Binder mutations against a histidine kinase

The target was a histidine kinase from Synechococcaceae cyanobacterium SM1_2_3.

Target sequence, possibly a single domain of the protein: MVQDHHKEPCDPANTLLLFVRLVDQACEKIGIGLHDDPQIALAATPEAQALGLGDVALAELEILLEDNVAMADQVS

Starting minibinder, 77 residues: PRLRVRVRVGGVEFEFEIEVEYEPNKGPSLFTILKPNLMLVARARLILKKKGLRSESREATTQIATVLLNFYLRANQ

Predicted structure:
Amino acid sequence: MVQDHHKEPCDPANTLLLFVRLVDQACEKIGIGLHDDPQIALAATPEAQALGLGDVALAELEILLEDNVAMADQVS
Amino acid sequence: PRLRVRVRVGGVEFEFEIEVEYEPNKGPSLFTILKPNLMLVARARLILKKKGLRSESREATTQIATVLLNFYLRANQ
Repeated sequence: MVQDHHKEPCDPANTLLLFVRLVDQACEKIGIGLHDDPQIALAATPEAQALGLGDVALAELEILLEDNVAMADQVS
Repeated sequence: PRLRVRVRVGGVEFEFEIEVEYEPNKGPSLFTILKPNLMLVARARLILKKKGLRSESREATTQIATVLLNFYLRANQ
């Protein structure tokens, strides 16, 4: 496979796919996915590893997501 | 800076407005963009669930991520 113009971490199409898949899995873990799966370990996913996200960053994202879901339910 | 994110899925359209905060002398990081991405996706999926359009959630997630990633790329030029 030949890649002349792709930068591995900066390829927009690849980065978009990684973003979407990671966010979808986070939603599945928290209970707002199509198929809820609370056992997902986000740090172990290929997506998180490819984006360079560690346990601390992912834990912060999970808390942020949980807070936003809880807040939206309470006010709307 | 303030962003407007429009979602068009399943014959419905809705729009969000959010503030993206980052260091003024540096561009935003991917983590900086991922936070508002998750916030908007959560809101969009709850709207879609209420409308009986949960199957459109993946496309809505893609549309939101596209806007935020494009903002990230432009802000780091």

Every structure and binding outcome here was predicted by computation, and none was measured.

Our model estimated that the first candidate, Met39 to Lys in the binder's first helix, diminished binding. Methionine had rested against target Leu64 and Asn68, whereas lysine kept only Asn68. Binder Phe31 and Leu34 also lost contact with target Leu61, although binder Lys35 gained a salt bridge to target Glu60. The lost hydrophobic packing may have outweighed the new charge pair. The starting design remained the reference, the best design so far and the basis for the next candidate.

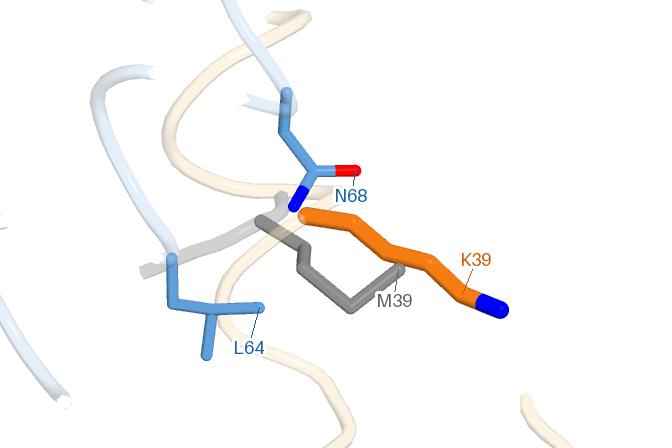
Met39 to Lys beside target Leu64 and Asn68, with the old side chain gray, the new one orange and target residues blue. Here and below, any dashes link polar atoms that lie close in one sampled model; a bond that most other predictions lack is treated as absent in the text.

When Leu30 to Ile and Met39 to Val were introduced together into the first helix, predicted binding was essentially unchanged. Isoleucine still touched target Phe19, and valine still reached target Leu64 and Asn68, consistent with one nonpolar side chain standing in for another. Binder Leu34, Asn37 and Ala65 also met target Phe19, without evident benefit. Neither mutation was kept.

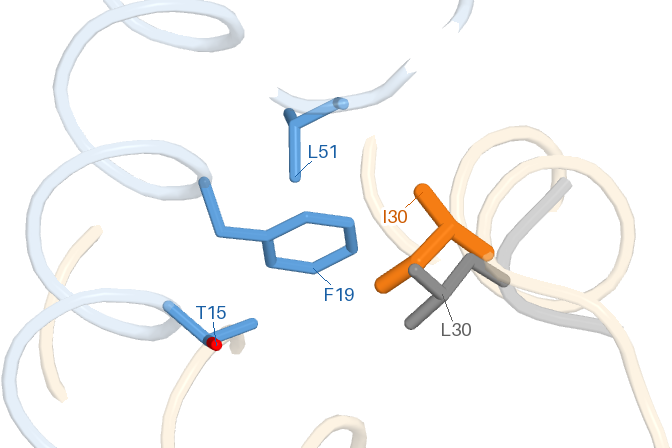
Leu30 to Ile with target Thr15, Phe19 and Leu51.

Changing Ala65 to Tyr in the second helix produced a weaker predicted binder. Alanine had only grazed target Leu16, Phe19 and Val20, and tyrosine packed against all three. However, binder Phe31 lost target Ala57 and Leu61, and binder Thr61 lost target Val20. The large ring may have made its own contacts at the expense of the fit elsewhere, and it was not retained.

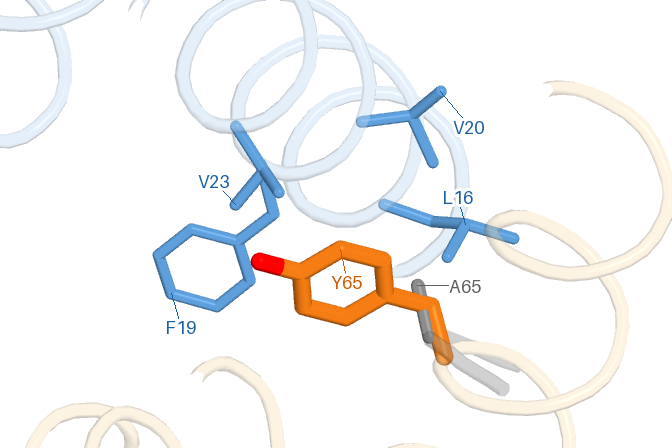
Ala65 to Tyr with target Leu16, Phe19, Val20 and Val23.

Versus the reference, the Ala42 to Val candidate was predicted to bind about equally well. This first-helix alanine had made only marginal contact with target Ile32, Leu65 and Val69. Valine's extra methyl groups reached Ile32 and Val69, a reasonable chemical match that apparently added little. The reference stayed as it was.

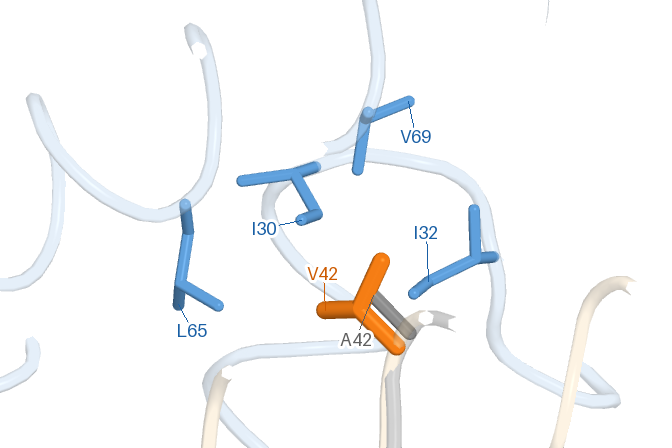
Ala42 to Val with target Ile30, Ile32, Leu65 and Val69.

The model estimated that Leu30 to Asn boosted binding. Asparagine preserved leucine's contact with target Phe19, added packing against target Leu51 and formed a hydrogen bond to that residue's backbone. Leucine's side chain cannot make such a bond, so the amide plausibly helped anchor this end of the first helix. Binder Phe31, Leu34 and Ala42 also gained contacts with target Glu60, Phe19 and Asn68, respectively. This candidate became the reference.

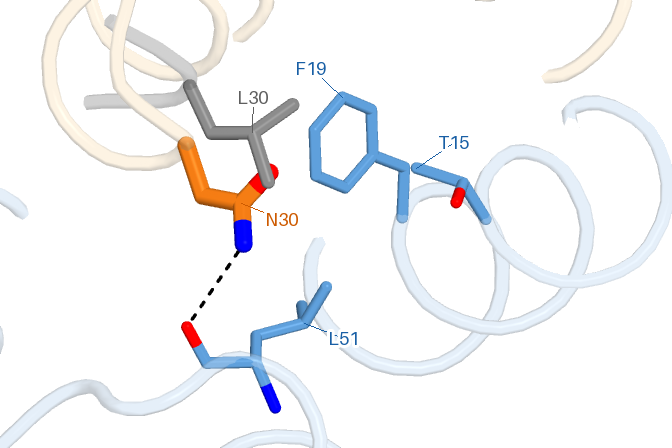
Leu30 to Asn with target Thr15, Phe19 and Leu51.

When Met39 to Leu was introduced into the new reference, predicted binding was greatly weakened. Methionine had lain against target Leu64 and Asn68, but the candidate could not be placed reliably on the target. Leucine is similarly hydrophobic, and there were no trustworthy contacts to explain so large a loss. Methionine stayed.

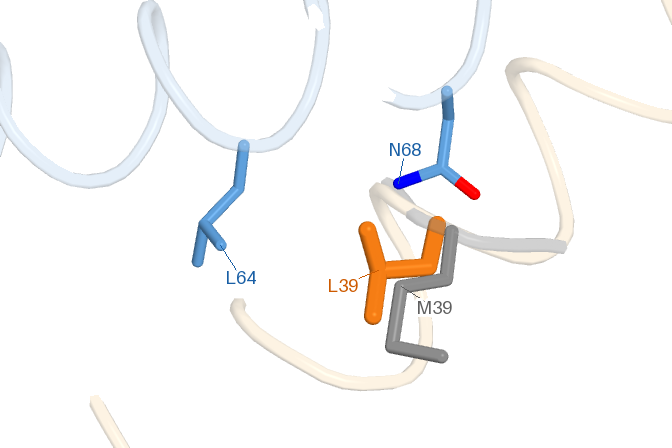
Met39 to Leu with target Leu64 and Asn68.

Changing Leu46 to Asn left a much weaker binder in the prediction, with no dependable binding arrangement. In the reference, this first-helix leucine covered target Val69 and Ala72. Neither side chain offers an amide a hydrogen-bonding partner, so asparagine was probably a poor match for the patch. The mutation was dropped.

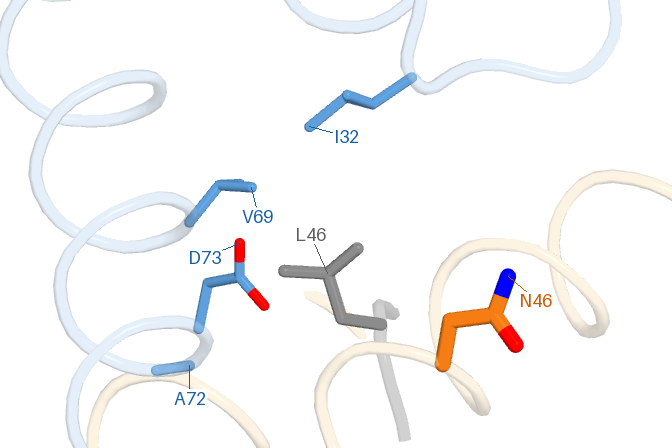
Leu46 to Asn with target Ile32, Val69, Ala72 and Asp73.

Compared with the reference, the Phe31 to Tyr candidate was expected to be an equally good binder. The first-helix ring still lay against target Ala57, Glu60 and Leu61, and tyrosine added a hydrogen bond to Glu60. Such bonds compete with water, which may explain the lack of a gain. Phenylalanine was retained.

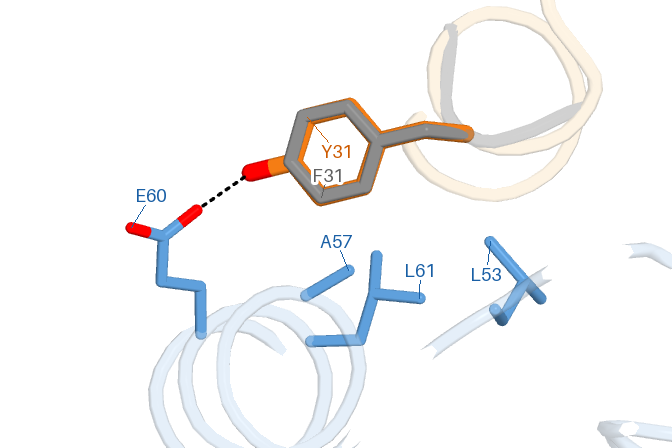
Phe31 to Tyr with target Leu53, Ala57, Glu60 and Leu61.

Our model estimated that Met39 to Val, this time alone, sharply diminished binding. No reliable complex emerged to show what became of the contacts with target Leu64 and Asn68. Valine had been tolerated alongside binder Ile30, whereas this candidate carried Asn30, suggesting that position 39 depended on the rest of the binder. The reference was unchanged.

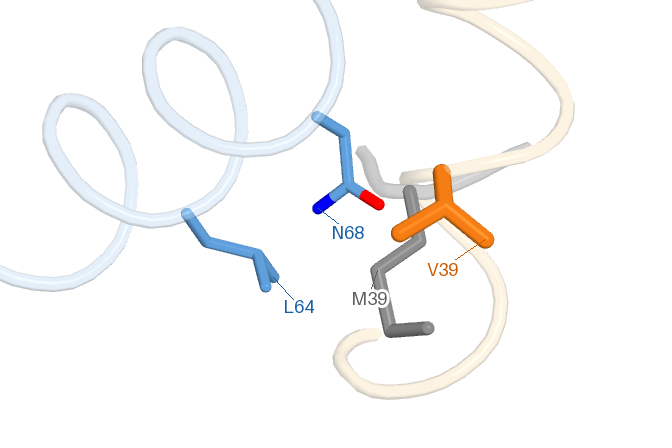
Met39 to Val with target Leu64 and Asn68.

When Ala42 to Val and Arg54 to Phe were introduced together, computed binding fell steeply and the binder's placement became uncertain. Binder Ala42 had touched target Asn68 and Val69. In the second helix, Arg54 had made a hydrogen bond to the backbone of target Gly33 and a salt bridge to target Asp36, neither possible for a phenyl ring. Valine had been neutral in the starting design, but neither mutation was tested alone in this reference, so the cause stayed unresolved. Both were discarded.

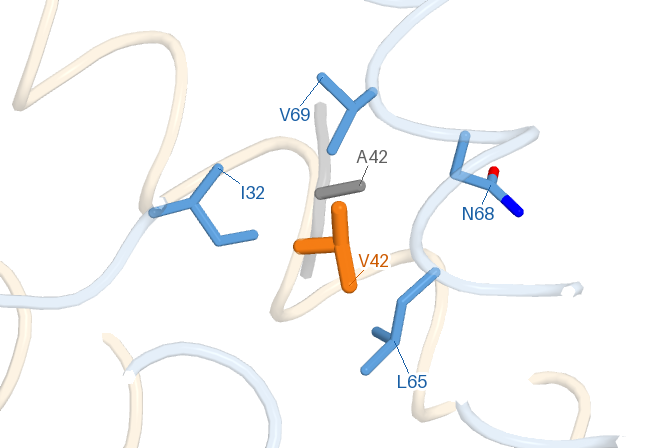
Ala42 to Val with target Ile32, Leu65, Asn68 and Val69.

With Leu38 to Tyr swapped in, the design ended up a far weaker predicted binder and was set aside. Leucine had sat in the middle of the first helix against target Val23, Leu61 and Leu65. A larger ring with a polar tip may not have fitted that hydrophobic site, although the modeled complex was too uncertain to confirm this.

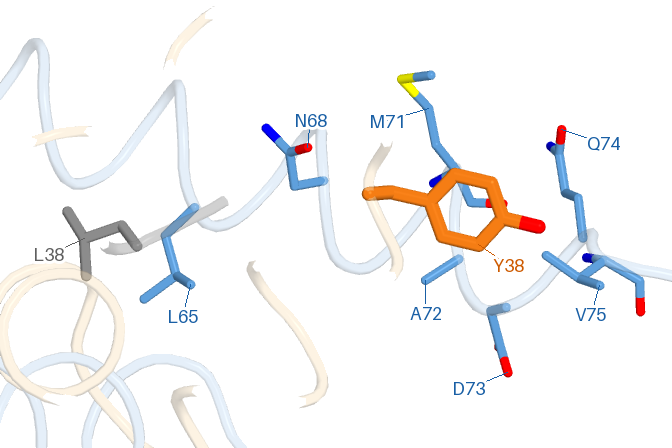
Leu38 to Tyr, overlaid on the reference's pose, with target Leu65, Asn68, Met71, Ala72, Asp73, Gln74 and Val75.

Versus the reference, the candidate combining Leu46 to Arg and Leu69 to Ile was predicted to be much the weaker binder. Binder Leu46 had covered target Val69 and Ala72, while Leu69 in the second helix had met target Thr15 and Leu16. A charge on the first patch or altered branching on the second could have been responsible, but no credible placement was found and the effects could not be separated. Both leucines stayed.

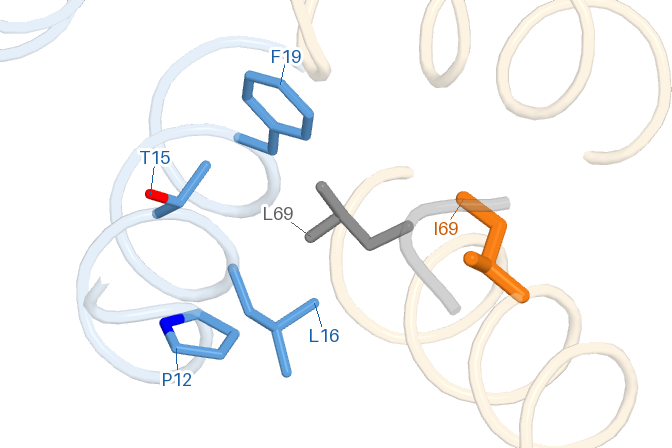
Leu69 to Ile, overlaid on the reference's pose, with target Pro12, Thr15, Leu16 and Phe19.

The model estimated that Asn30 to Leu together with Arg58 to Lys reduced binding. Restoring leucine kept target Phe19 but gave up the packing and backbone hydrogen bond at target Leu51. In the second helix, lysine touched target Leu34 and, despite its positive charge, did not preserve arginine's salt bridge to target Asp24. The earlier comparison at position 30 suggested that the reversal contributed, while lysine's share was unknown. Neither was carried forward.

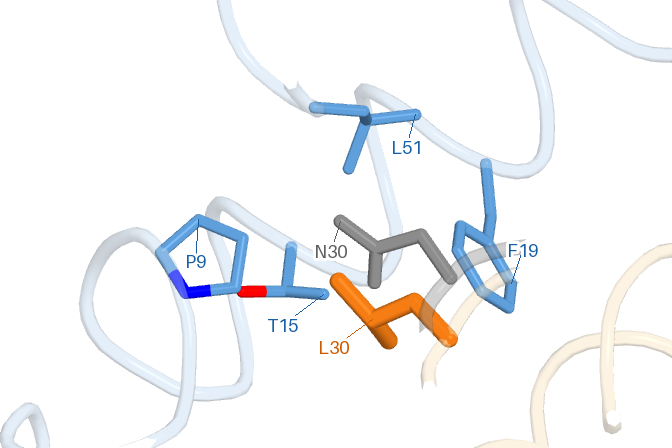
Asn30 to Leu with target Pro9, Thr15, Phe19 and Leu51.

When Arg54 to Val was introduced, modeled binding stayed about the same. The hydrogen bond to the backbone of target Gly33 and the salt bridge to target Asp36 gave way to packing against target Leu34. Either those polar contacts with the loop were worth little or the nonpolar contact compensated for them. The reference kept arginine.

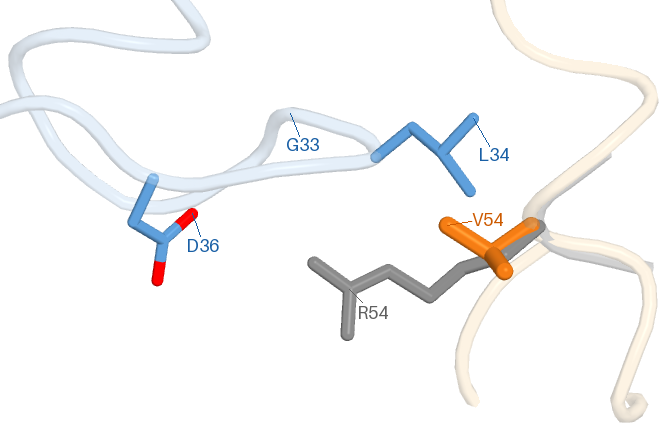
Arg54 to Val with target Gly33, Leu34 and Asp36.

Swapping in Asn30 to Tyr and Arg58 to Leu gave a much weaker predicted binder. Tyrosine lay against target Thr15 and Phe19 but had no hold on target Leu51. Leucine still touched target Asp24 but could not pair with its charge. Binder Phe31, Ile33 and Leu69 lost contacts too. Removing both polar anchors was a plausible cause, though neither mutation could be blamed individually, and both were dropped.

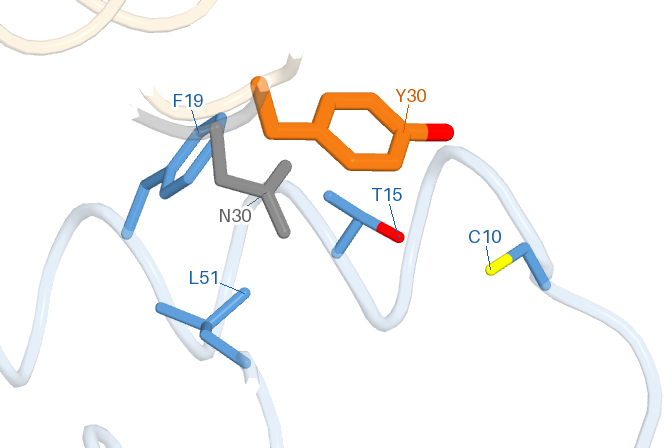
Asn30 to Tyr with target Cys10, Thr15, Phe19 and Leu51.

Against the reference, the Arg58 to Glu candidate was expected to bind far more weakly. It put a negative charge where arginine had paired with target Asp24, probably turning attraction into repulsion. No reliable structure was available to check that inference, and arginine was retained.

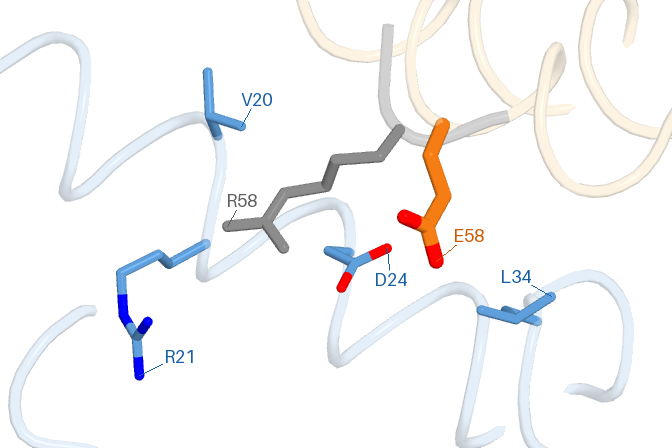
Arg58 to Glu with target Val20, Arg21, Asp24 and Leu34.

Our model estimated that Ser57 to Tyr strengthened binding. This second-helix serine had made no consistent contact with the target, whereas tyrosine reached the target loop at Gly33 and Leu34. Binder Arg54 also gained packing and a backbone hydrogen bond with target Leu34, while binder Arg58 lost packing against target Asp24 but kept the salt bridge. The ring likely helped by extending the interface across the loop. This candidate, carrying Asn30 and Tyr57, became the reference.

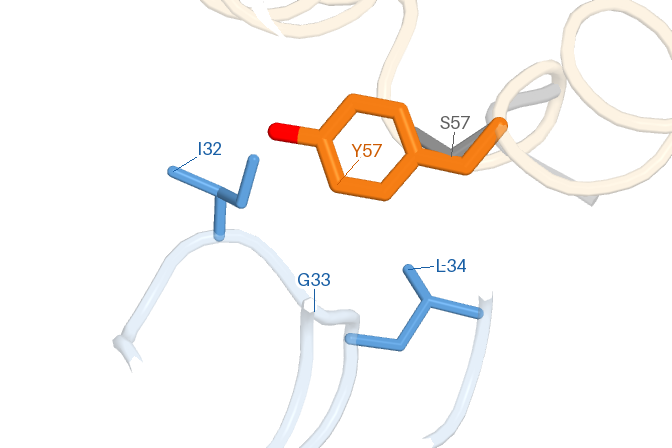
Ser57 to Tyr with target Ile32, Gly33 and Leu34.

When Phe31 to His and Lys50 to Leu were introduced into the first helix, predicted binding was severely weakened, and no convincing complex was obtained. Phenylalanine had rested on target Ala57, Glu60 and Leu61, and lysine had donated a hydrogen bond to the backbone of target Ser76. Histidine is smaller and more polar than phenylalanine, and leucine cannot supply that bond, so either change could have mattered. Neither was kept.

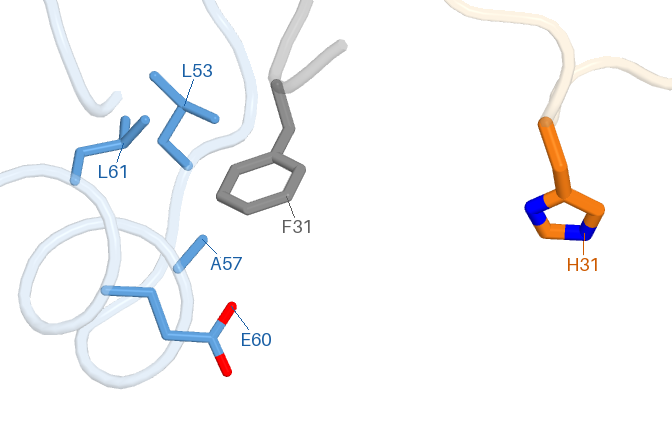
Phe31 to His, overlaid on the reference's pose, with target Leu53, Ala57, Glu60 and Leu61.

With Asn37 to Leu and Met39 to Lys swapped into the first helix, the design ended up a stronger predicted binder. Asparagine had only brushed target Phe19 and Val23, whereas leucine settled against both hydrophobic side chains. Lysine this time preserved the contacts with both target Leu64 and Asn68, and binder Leu34 gained target Leu53. The new leucine packing was an appealing explanation, since lysine alone had been unfavorable in the starting design, but no candidate isolated it. Both mutations were kept.

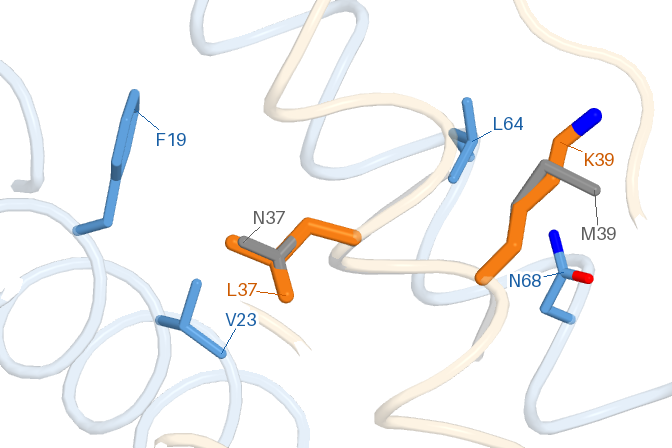
Asn37 to Leu and Met39 to Lys with target Phe19, Val23, Leu64 and Asn68.

That candidate was the best overall, combining Leu30 to Asn, Asn37 to Leu, Met39 to Lys and Ser57 to Tyr. It was predicted to bind far better than the starting design, and its interface was modeled with confidence.

Final sequence: PRLRVRVRVGGVEFEFEIEVEYEPNKGPSNFTILKPLLKLVARARLILKKKGLRSEYREATTQIATVLLNFYLRANQ

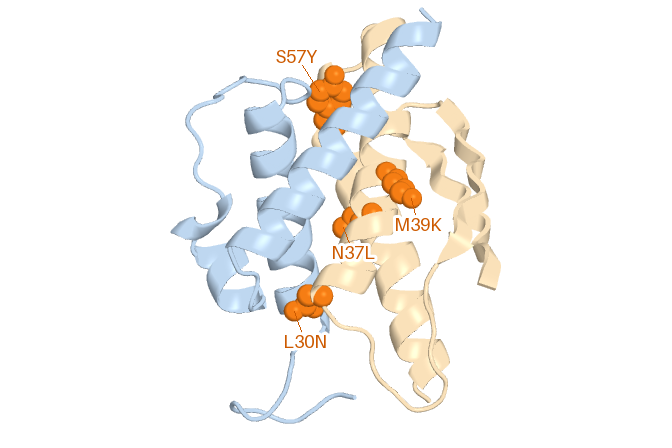
The whole final complex, with the target pale blue, the binder pale orange and side chains that differ from the start as orange spheres.

The predictions favored a hydrophobic binder face over the target's helices. Binder Ile33, Leu34, Leu37, Leu38 and Val41 together covered target Phe19, Val23, Leu61 and Leu65, supported by binder Thr61 near target Val20 and binder Leu69 near target Leu16. Binder position 31 accepted phenylalanine or tyrosine, and position 46 did best as leucine against target Val69 and Ala72.

Around that face, the predictions favored asparagine at binder position 30 for the backbone of target Leu51, arginine at 58 for target Asp24, and tyrosine at 57, which finally lay against target Ile32 and Gly33. Binder Arg45 also paired with target Asp24 but was never varied, while position 54 tolerated valine.

The predictions disfavored tyrosine at binder positions 38 and 65, a polar residue at 46 and a negative charge at 58. Position 39 followed no simple rule: even conservative replacements could be very costly, and lysine was favored only in the candidate that also carried Leu37, making that pair the best-supported choice.